Reading a nanobody interface, one mutation at a time

The starting design is a 116-residue nanobody modelled against a GST C-terminal domain-containing protein from Cyanobacteriota.

Target sequence: MEVKGGLFEILSKIKARPGLYIGRPSLSDLFIFLAGYKTARRELGIEPTVEEMRFYQEFHQFVEKKYNLHTSNAWAKIILLYCPDEKQGFERFFQLLEEFQQLGSQEIPADGIEDKEVIMSCVS

Starting nanobody: EVQLVESGGGLVQPGRSLTLSCAASGFSVSTAIMGWYRQAPGKQRELVAAIEGTNIKYADSVKGRFTISRDNAKNSIYLQMNSLRPEDTALYYCAALYYDSPDRYWGQGTQVTVSS

Modelled complex:
Amino acid sequence: MEVKGGLFEILSKIKARPGLYIGRPSLSDLFIFLAGYKTARRELGIEPTVEEMRFYQEFHQFVEKKYNLHTSNAWAKIILLYCPDEKQGFERFFQLLEEFQQLGSQEIPADGIEDKEVIMSCVS
Amino acid sequence: EVQLVESGGGLVQPGRSLTLSCAASGFSVSTAIMGWYRQAPGKQRELVAAIEGTNIKYADSVKGRFTISRDNAKNSIYLQMNSLRPEDTALYYCAALYYDSPDRYWGQGTQVTVSS
Repeated sequence: MEVKGGLFEILSKIKARPGLYIGRPSLSDLFIFLAGYKTARRELGIEPTVEEMRFYQEFHQFVEKKYNLHTSNAWAKIILLYCPDEKQGFERFFQLLEEFQQLGSQEIPADGIEDKEVIMSCVS
Repeated sequence: EVQLVESGGGLVQPGRSLTLSCAASGFSVSTAIMGWYRQAPGKQRELVAAIEGTNIKYADSVKGRFTISRDNAKNSIYLQMNSLRPEDTALYYCAALYYDSPDRYWGQGTQVTVSS
């Protein structure tokens, strides 16, 4: 039986008990923890799931679009910019993560979109 | 050592203008997200304006009245505050978020009081 720990499982644990995993509810400390978590799993040869890879590849852009800000700085800096302190940044991250995950689980009907695009293409 | 020193605060009448300055040392303002924040008594600190490269953001409450700017030669940022209102009364902080910093850096703040 394979035991599969994952990014979203550890994030759920950290959200519930930040003192245990990162010492305090801090966005900056969470970001550093996640960088270490990703590095350790890569060094151990653990492949990311599809959902984990989507987070690594897309979450930064999601945050940029949410705040209408383009920067080479990490998404944690963008979130923290709009928060009074690290604790509220930590809480805001989990709100954004939930929104991001719900976006990924929602489907836009392809037939509806394709029908409209075909109609527009025929007119033009 | 990173330091941010704000200046230019004071007591002004409603409708008047004031310019805040923030001199930075220990890093280049051109490579950071620089921001002005304010904290009124009993309220949480809030973003007023931010600048990174050519990107500028303002809080809705100050848009059209306040202008953030950066002078790379003086390693400083400024906040021009026009049409000041009593609700702009707060302690104003300069802040920096730059790529290799683990935390947001803060100045000590400069007081702006708008009162008739």

Numbering runs sequentially along each chain, not by an antibody scheme. The binder's I33, Y37, L47, A50 and L97 gather around the target's helical L81. Its CDR2 loop lies along target Y67 to N73, while CDR3 reaches target S28, N73, K77 and the stretch from L80 to P84. All structures and outcomes here are computational predictions, assessed at the interface rather than measured. Each mutant alters the binder and is compared with the reference, the best design so far.

1. What does L to V at position 97, in CDR3, do? Result: the mutant ranks lower than the starting design. Leucine rests against target K77, L80 and L81, whereas the valine mutant cannot be placed reliably. Valine is also hydrophobic, but may be too short to reach this patch.

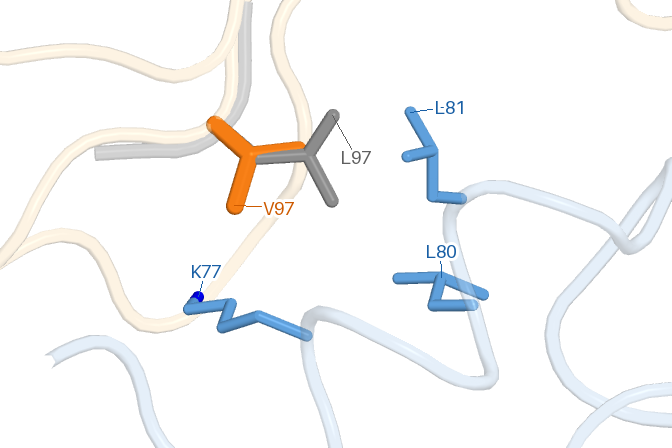
L to V at position 97, overlaid on the reference pose, with the old side chain gray, the new one orange, and target K77, L80 and L81 blue. Dashes in these pictures mark polar contacts in a single prediction; the text follows the consensus of the predictions, so the two can differ.

2. How does R to W at position 104, also in CDR3, fare? Result: it underperforms in silico. Arginine lies against target L80 and hydrogen-bonds to the backbone of L80, C83 and P84. With tryptophan, no convincing complex emerges, perhaps because a rigid ring cannot reproduce arginine's spread of hydrogen-bond donors.

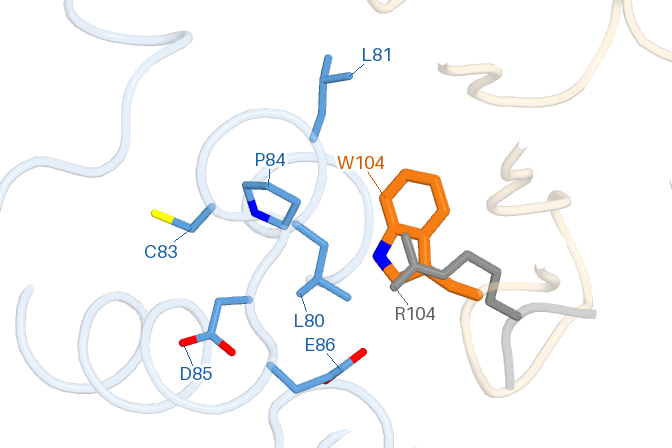
R to W at position 104, with target L80, L81 and C83 through E86.

3. What follows from S to D at position 101? Result: the modelled interface deteriorates. This CDR3 serine hydrogen-bonds to target K77 through its backbone. An acid near a lysine might seem attractive, but the mutant's placement is uncertain, leaving no evidence of a salt bridge.

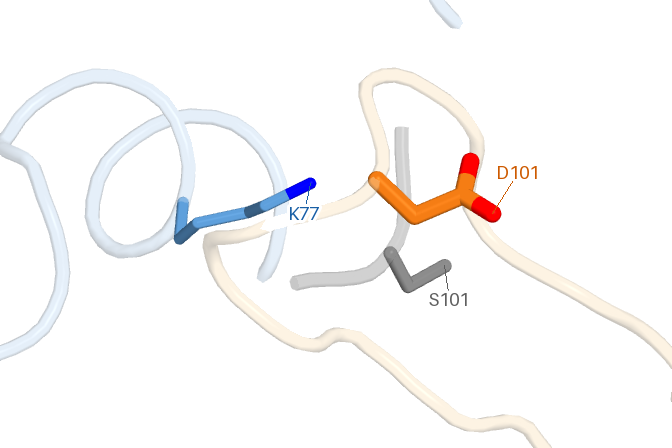
S to D at position 101, beside target K77.

4. What about L to D at position 97? Result: the mutation is predicted to weaken binding. Leucine's packing against target K77, L80 and L81 gives way to an uncertain arrangement. Burying a charge beside the target's leucines probably costs more than any attraction to K77 repays.

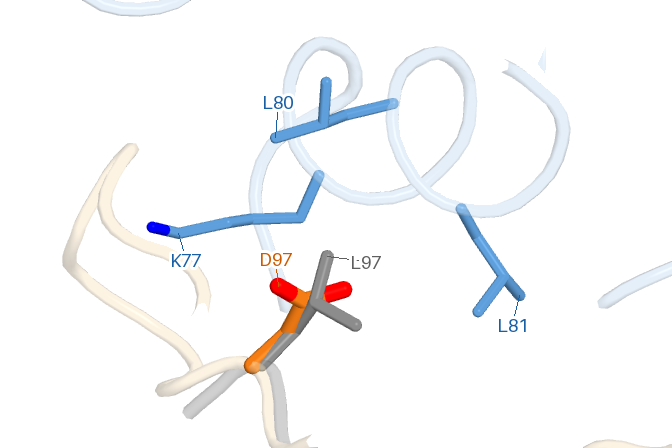
L to D at position 97, overlaid on the reference pose with target K77, L80 and L81.

5. How does Y to K at position 99, in CDR3, compare? Result: the modelled interface improves, and this mutant becomes the reference. Lysine keeps tyrosine's backbone hydrogen bond to target N73. Elsewhere, binder P102 gains packing against target I32, while binder K57 loses its bond to the backbone of target Y67. The benefit may therefore be indirect, through how the loop settles.

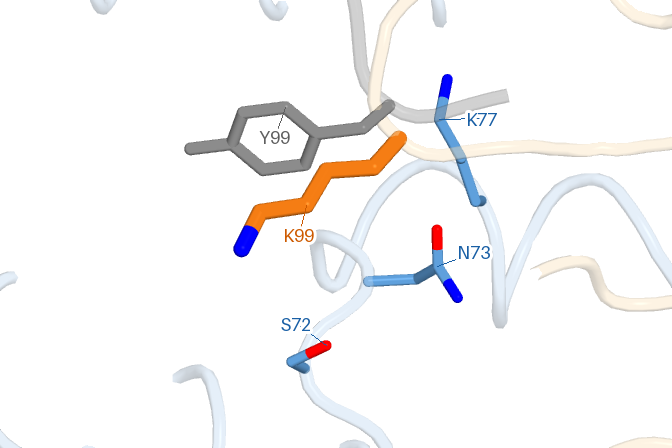
Y to K at position 99, with target S72, N73 and K77.

6. What happens with T to S at position 31, in CDR1? Result: the ranking is essentially unchanged, and the reference keeps threonine. That residue only grazes target N73, and serine makes no lasting contact, so the removed methyl group seems to matter little.

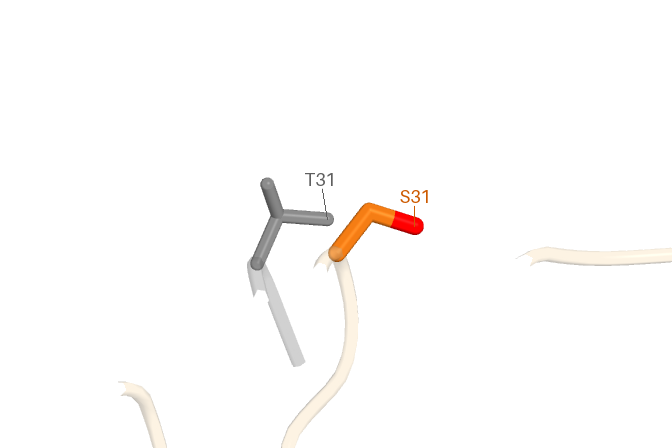
T to S at position 31, with no target residue near enough to draw.

7. With K99 in place, what does S to D at position 101 do? Result: the mutant ranks lower. The backbone bond to target K77 survives, binder P102 adds its own backbone bond to K77, and binder K57 regains target Y67. These contacts do not explain the decline, which shows that added hydrogen bonds need not mean a better design.

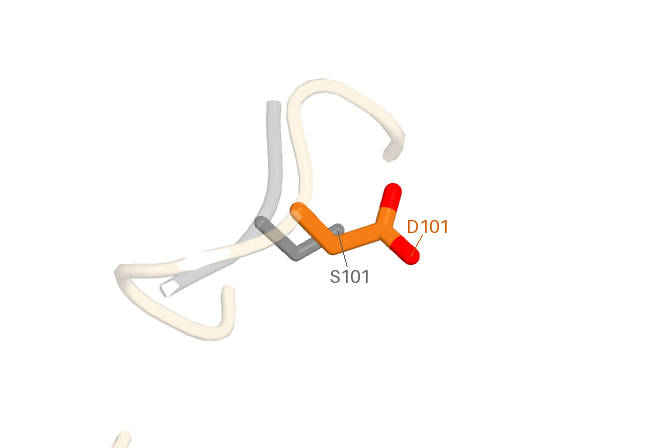
S to D at position 101, with no target residue within drawing range.

8. Next door, what comes of P to E at position 102? Result: it underperforms the reference in silico. Glutamate retains the backbone bond to target S28 but loses proline's packing against target I32. Binder K99 also loses its bond to target N73, although binder K57 regains target Y67. Proline may supply both a nonpolar surface and a useful restraint on the loop.

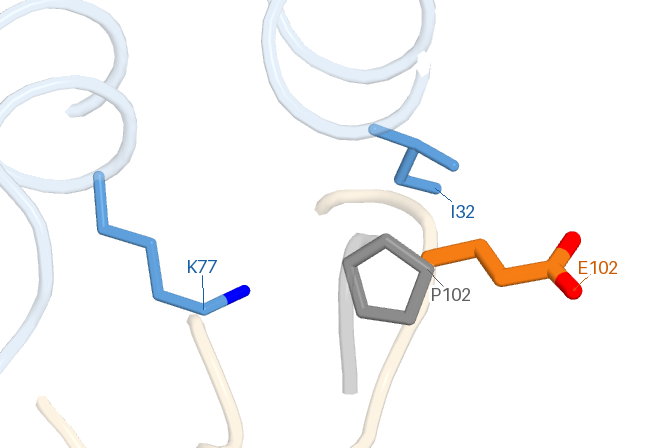
P to E at position 102, with target I32 and K77.

9. How does R to W at position 104 fare alongside K99? Result: the modelled interface deteriorates sharply. Arginine's bonds to the backbone of target L80, C83 and P84 again give way to an unreliable placement. Seeing this in both backgrounds suggests that aromatic bulk is a poor substitute here.

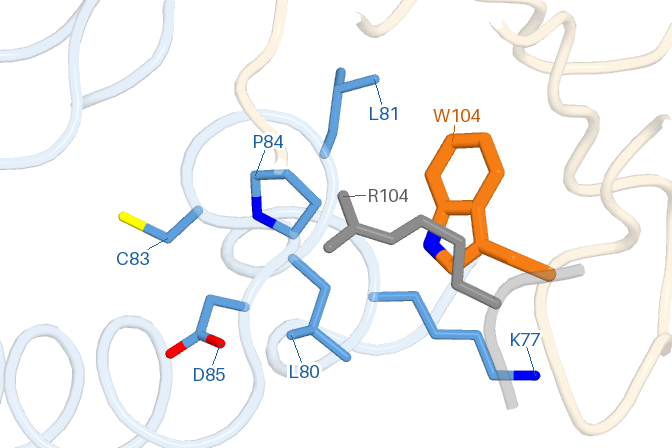
R to W at position 104, among target K77, L80, L81 and C83 through D85.

10. What is the effect of E to R at position 52, in CDR2? Result: the mutant ranks far lower. Glutamate sits against target T71 and hydrogen-bonds to T71 and N73, while the arginine mutant finds no dependable fit. Arginine is longer, oppositely charged and a donor rather than an acceptor, any of which could upset this polar contact.

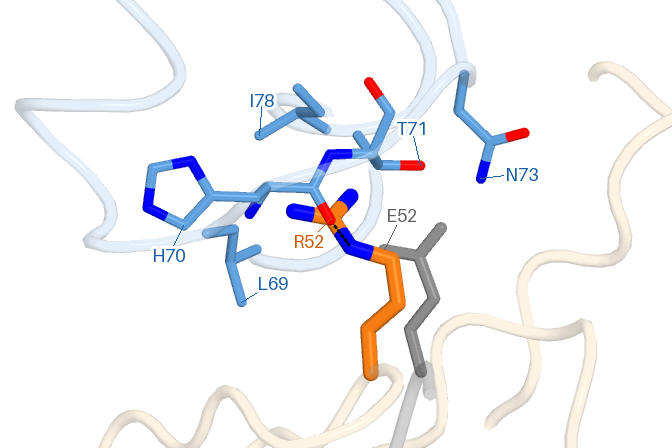
E to R at position 52, with target L69, H70, T71, N73 and I78.

11. And N to T at position 55, in the same loop? Result: predicted binding stays about level, so the mutation is not carried forward. Threonine leans on target L69 as asparagine does, and binder K99 gains packing against target S72 and N73. Either small polar residue appears acceptable.

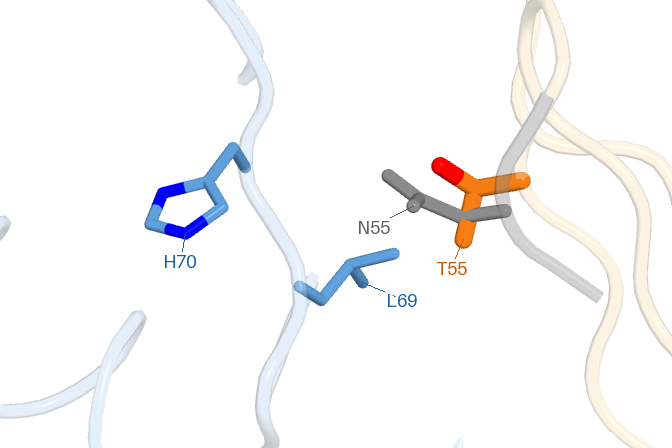
N to T at position 55, beside target L69 and H70.

12. Where does R to S at position 104 land? Result: it is predicted to weaken binding greatly. The mutant has no trustworthy position on the target. Serine can donate a hydrogen bond, but is probably too short to span the backbone of target L80, C83 and P84 as arginine does.

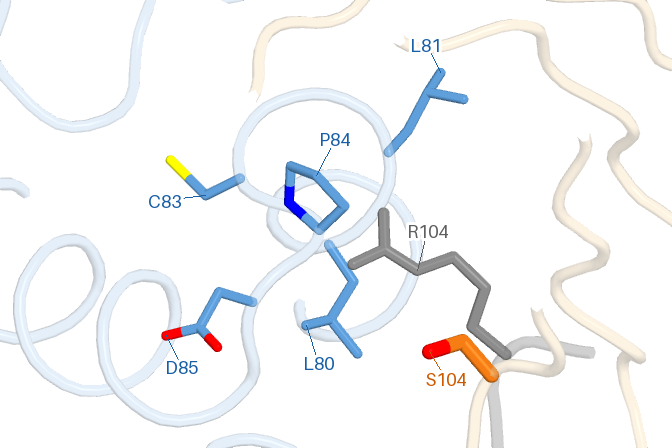
R to S at position 104, with target L80, L81 and C83 through D85.

13. What does D to G at position 103, in CDR3, bring? Result: the mutant outperforms in silico and becomes the reference, retaining K99. Aspartate has no stable target contact in the outgoing reference, whereas glycine takes over the backbone bond to target S28 from binder P102. Glycine's flexibility may permit this shift. Removing a negative charge could also help, since D103 lies near target E86 in the starting design.

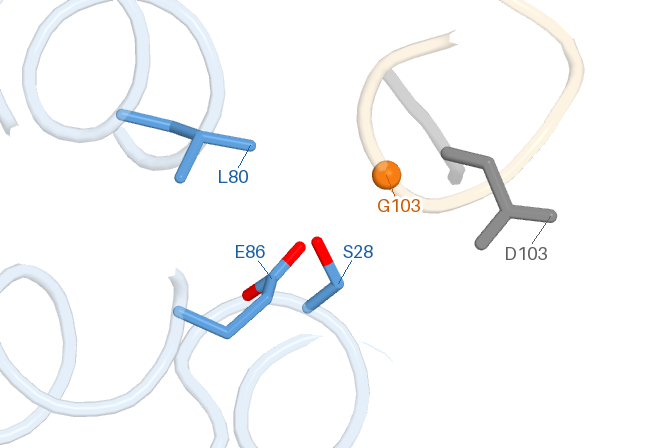
D to G at position 103, with target S28, L80 and E86.

14. How about Y to L at position 98, also in CDR3? Result: it ranks higher, and L98 joins K99 and G103 in the reference. Both tyrosine and leucine bond to target K77 through their backbone, so the contacts leave the gain unexplained.

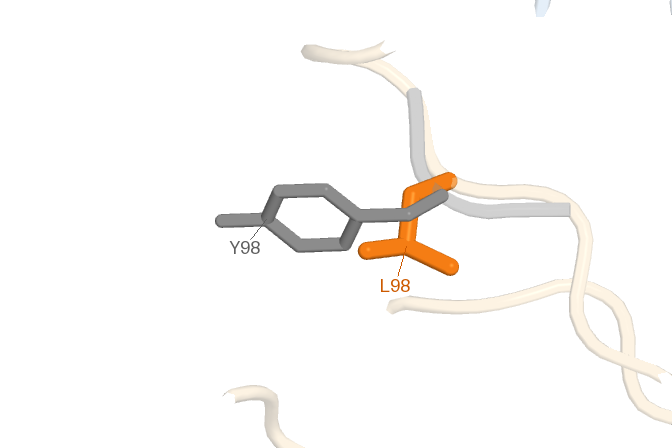
Y to L at position 98, with no target residue close enough to show.

15. What happens with R to K at position 104, which keeps the positive charge? Result: the modelled interface deteriorates markedly. Lysine still touches target L80 and bonds to the backbone of L80 and C83. However, the bond to target P84 disappears, as does binder Q44's packing against that proline. Charge alone seems insufficient without arginine's broad, branched tip.

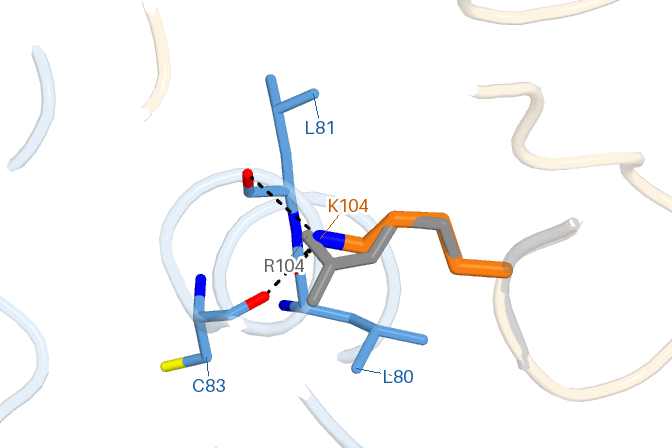
R to K at position 104, with the reference overlaid on the mutant's pose beside target L80, L81 and C83.

16. How does R to L at position 104 compare? Result: the mutant underperforms in silico. Arginine's hydrogen bonds and its contact with target L80 vanish. Leucine instead meets target P84, as do binder Y37 and W106, while binder Q44 loses that contact. This nonpolar packing may partly compensate, which could explain a milder drop than with lysine.

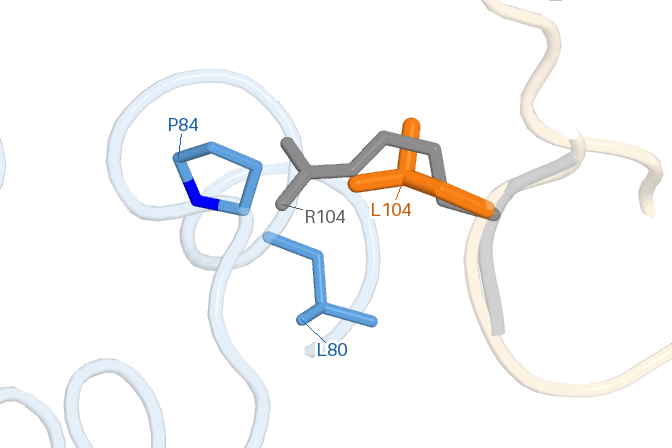
R to L at position 104, with the reference overlaid on the mutant's pose beside target L80 and P84.

17. What follows from L to K at position 97? Result: the mutant ranks far lower. Leucine fits against target K77, L80 and L81, but with lysine no reliable complex is predicted. Lysine has ample length, yet would probably bring a positive charge against the target's leucines and the like charge of K77.

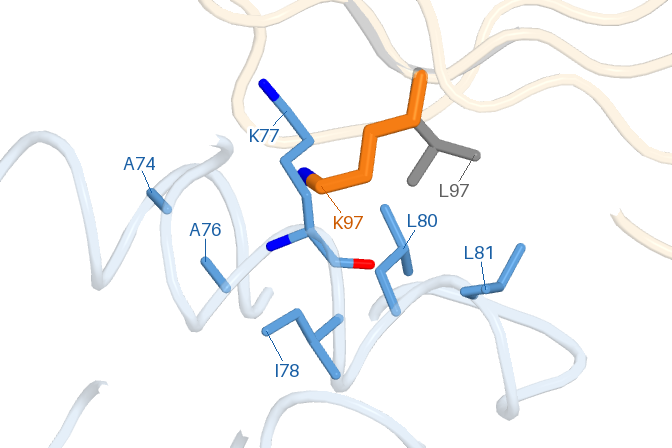
L to K at position 97, overlaid on the reference pose with target residues including K77, L80 and L81.

The best design overall is mutant 14, combining Y to L at position 98, Y to K at position 99 and D to G at position 103. It ranks far higher than the start, and its interface is predicted with confidence.

Final nanobody: EVQLVESGGGLVQPGRSLTLSCAASGFSVSTAIMGWYRQAPGKQRELVAAIEGTNIKYADSVKGRFTISRDNAKNSIYLQMNSLRPEDTALYYCAALLKDSPGRYWGQGTQVTVSS

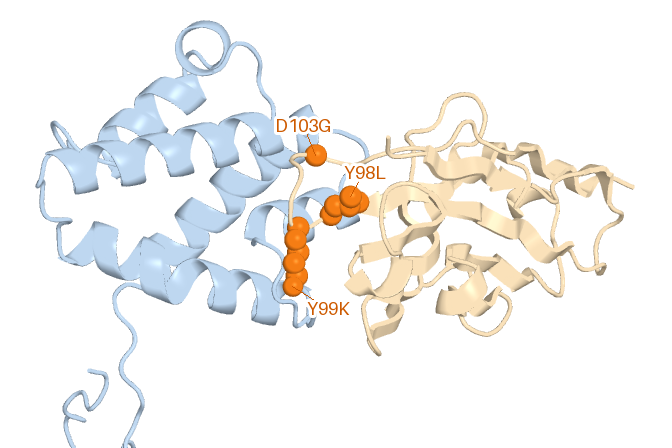
The whole final complex, with the target pale blue, the binder pale orange and the side chains that differ from the start as orange spheres.

The predictions favor a binder with a hydrophobic center flanked by well-placed hydrogen bonds. They prefer leucine at binder position 97 against target K77, L80 and L81, arginine at 104 for the backbone of target L80, C83 and P84, and glutamate over arginine at 52 beside target T71. Binder I33, Y37, L47 and A50 complete the packing around target L81, though no mutant tests them.

Within CDR3, the models favor leucine at 98, lysine at 99, serine at 101, proline at 102 and glycine at 103. In the final design, this stretch meets target K77 and S28 through its backbone, while K99 bonds to target S72 and P102 rests on target I32, so loop shape probably matters alongside side-chain chemistry. Binder positions 31 and 55 tolerate the small polar swaps tried. The changes to avoid, by these predictions, are shortening or charging position 97, placing an acid at 101 or 102, reversing the charge at 52, and replacing R104, even with lysine.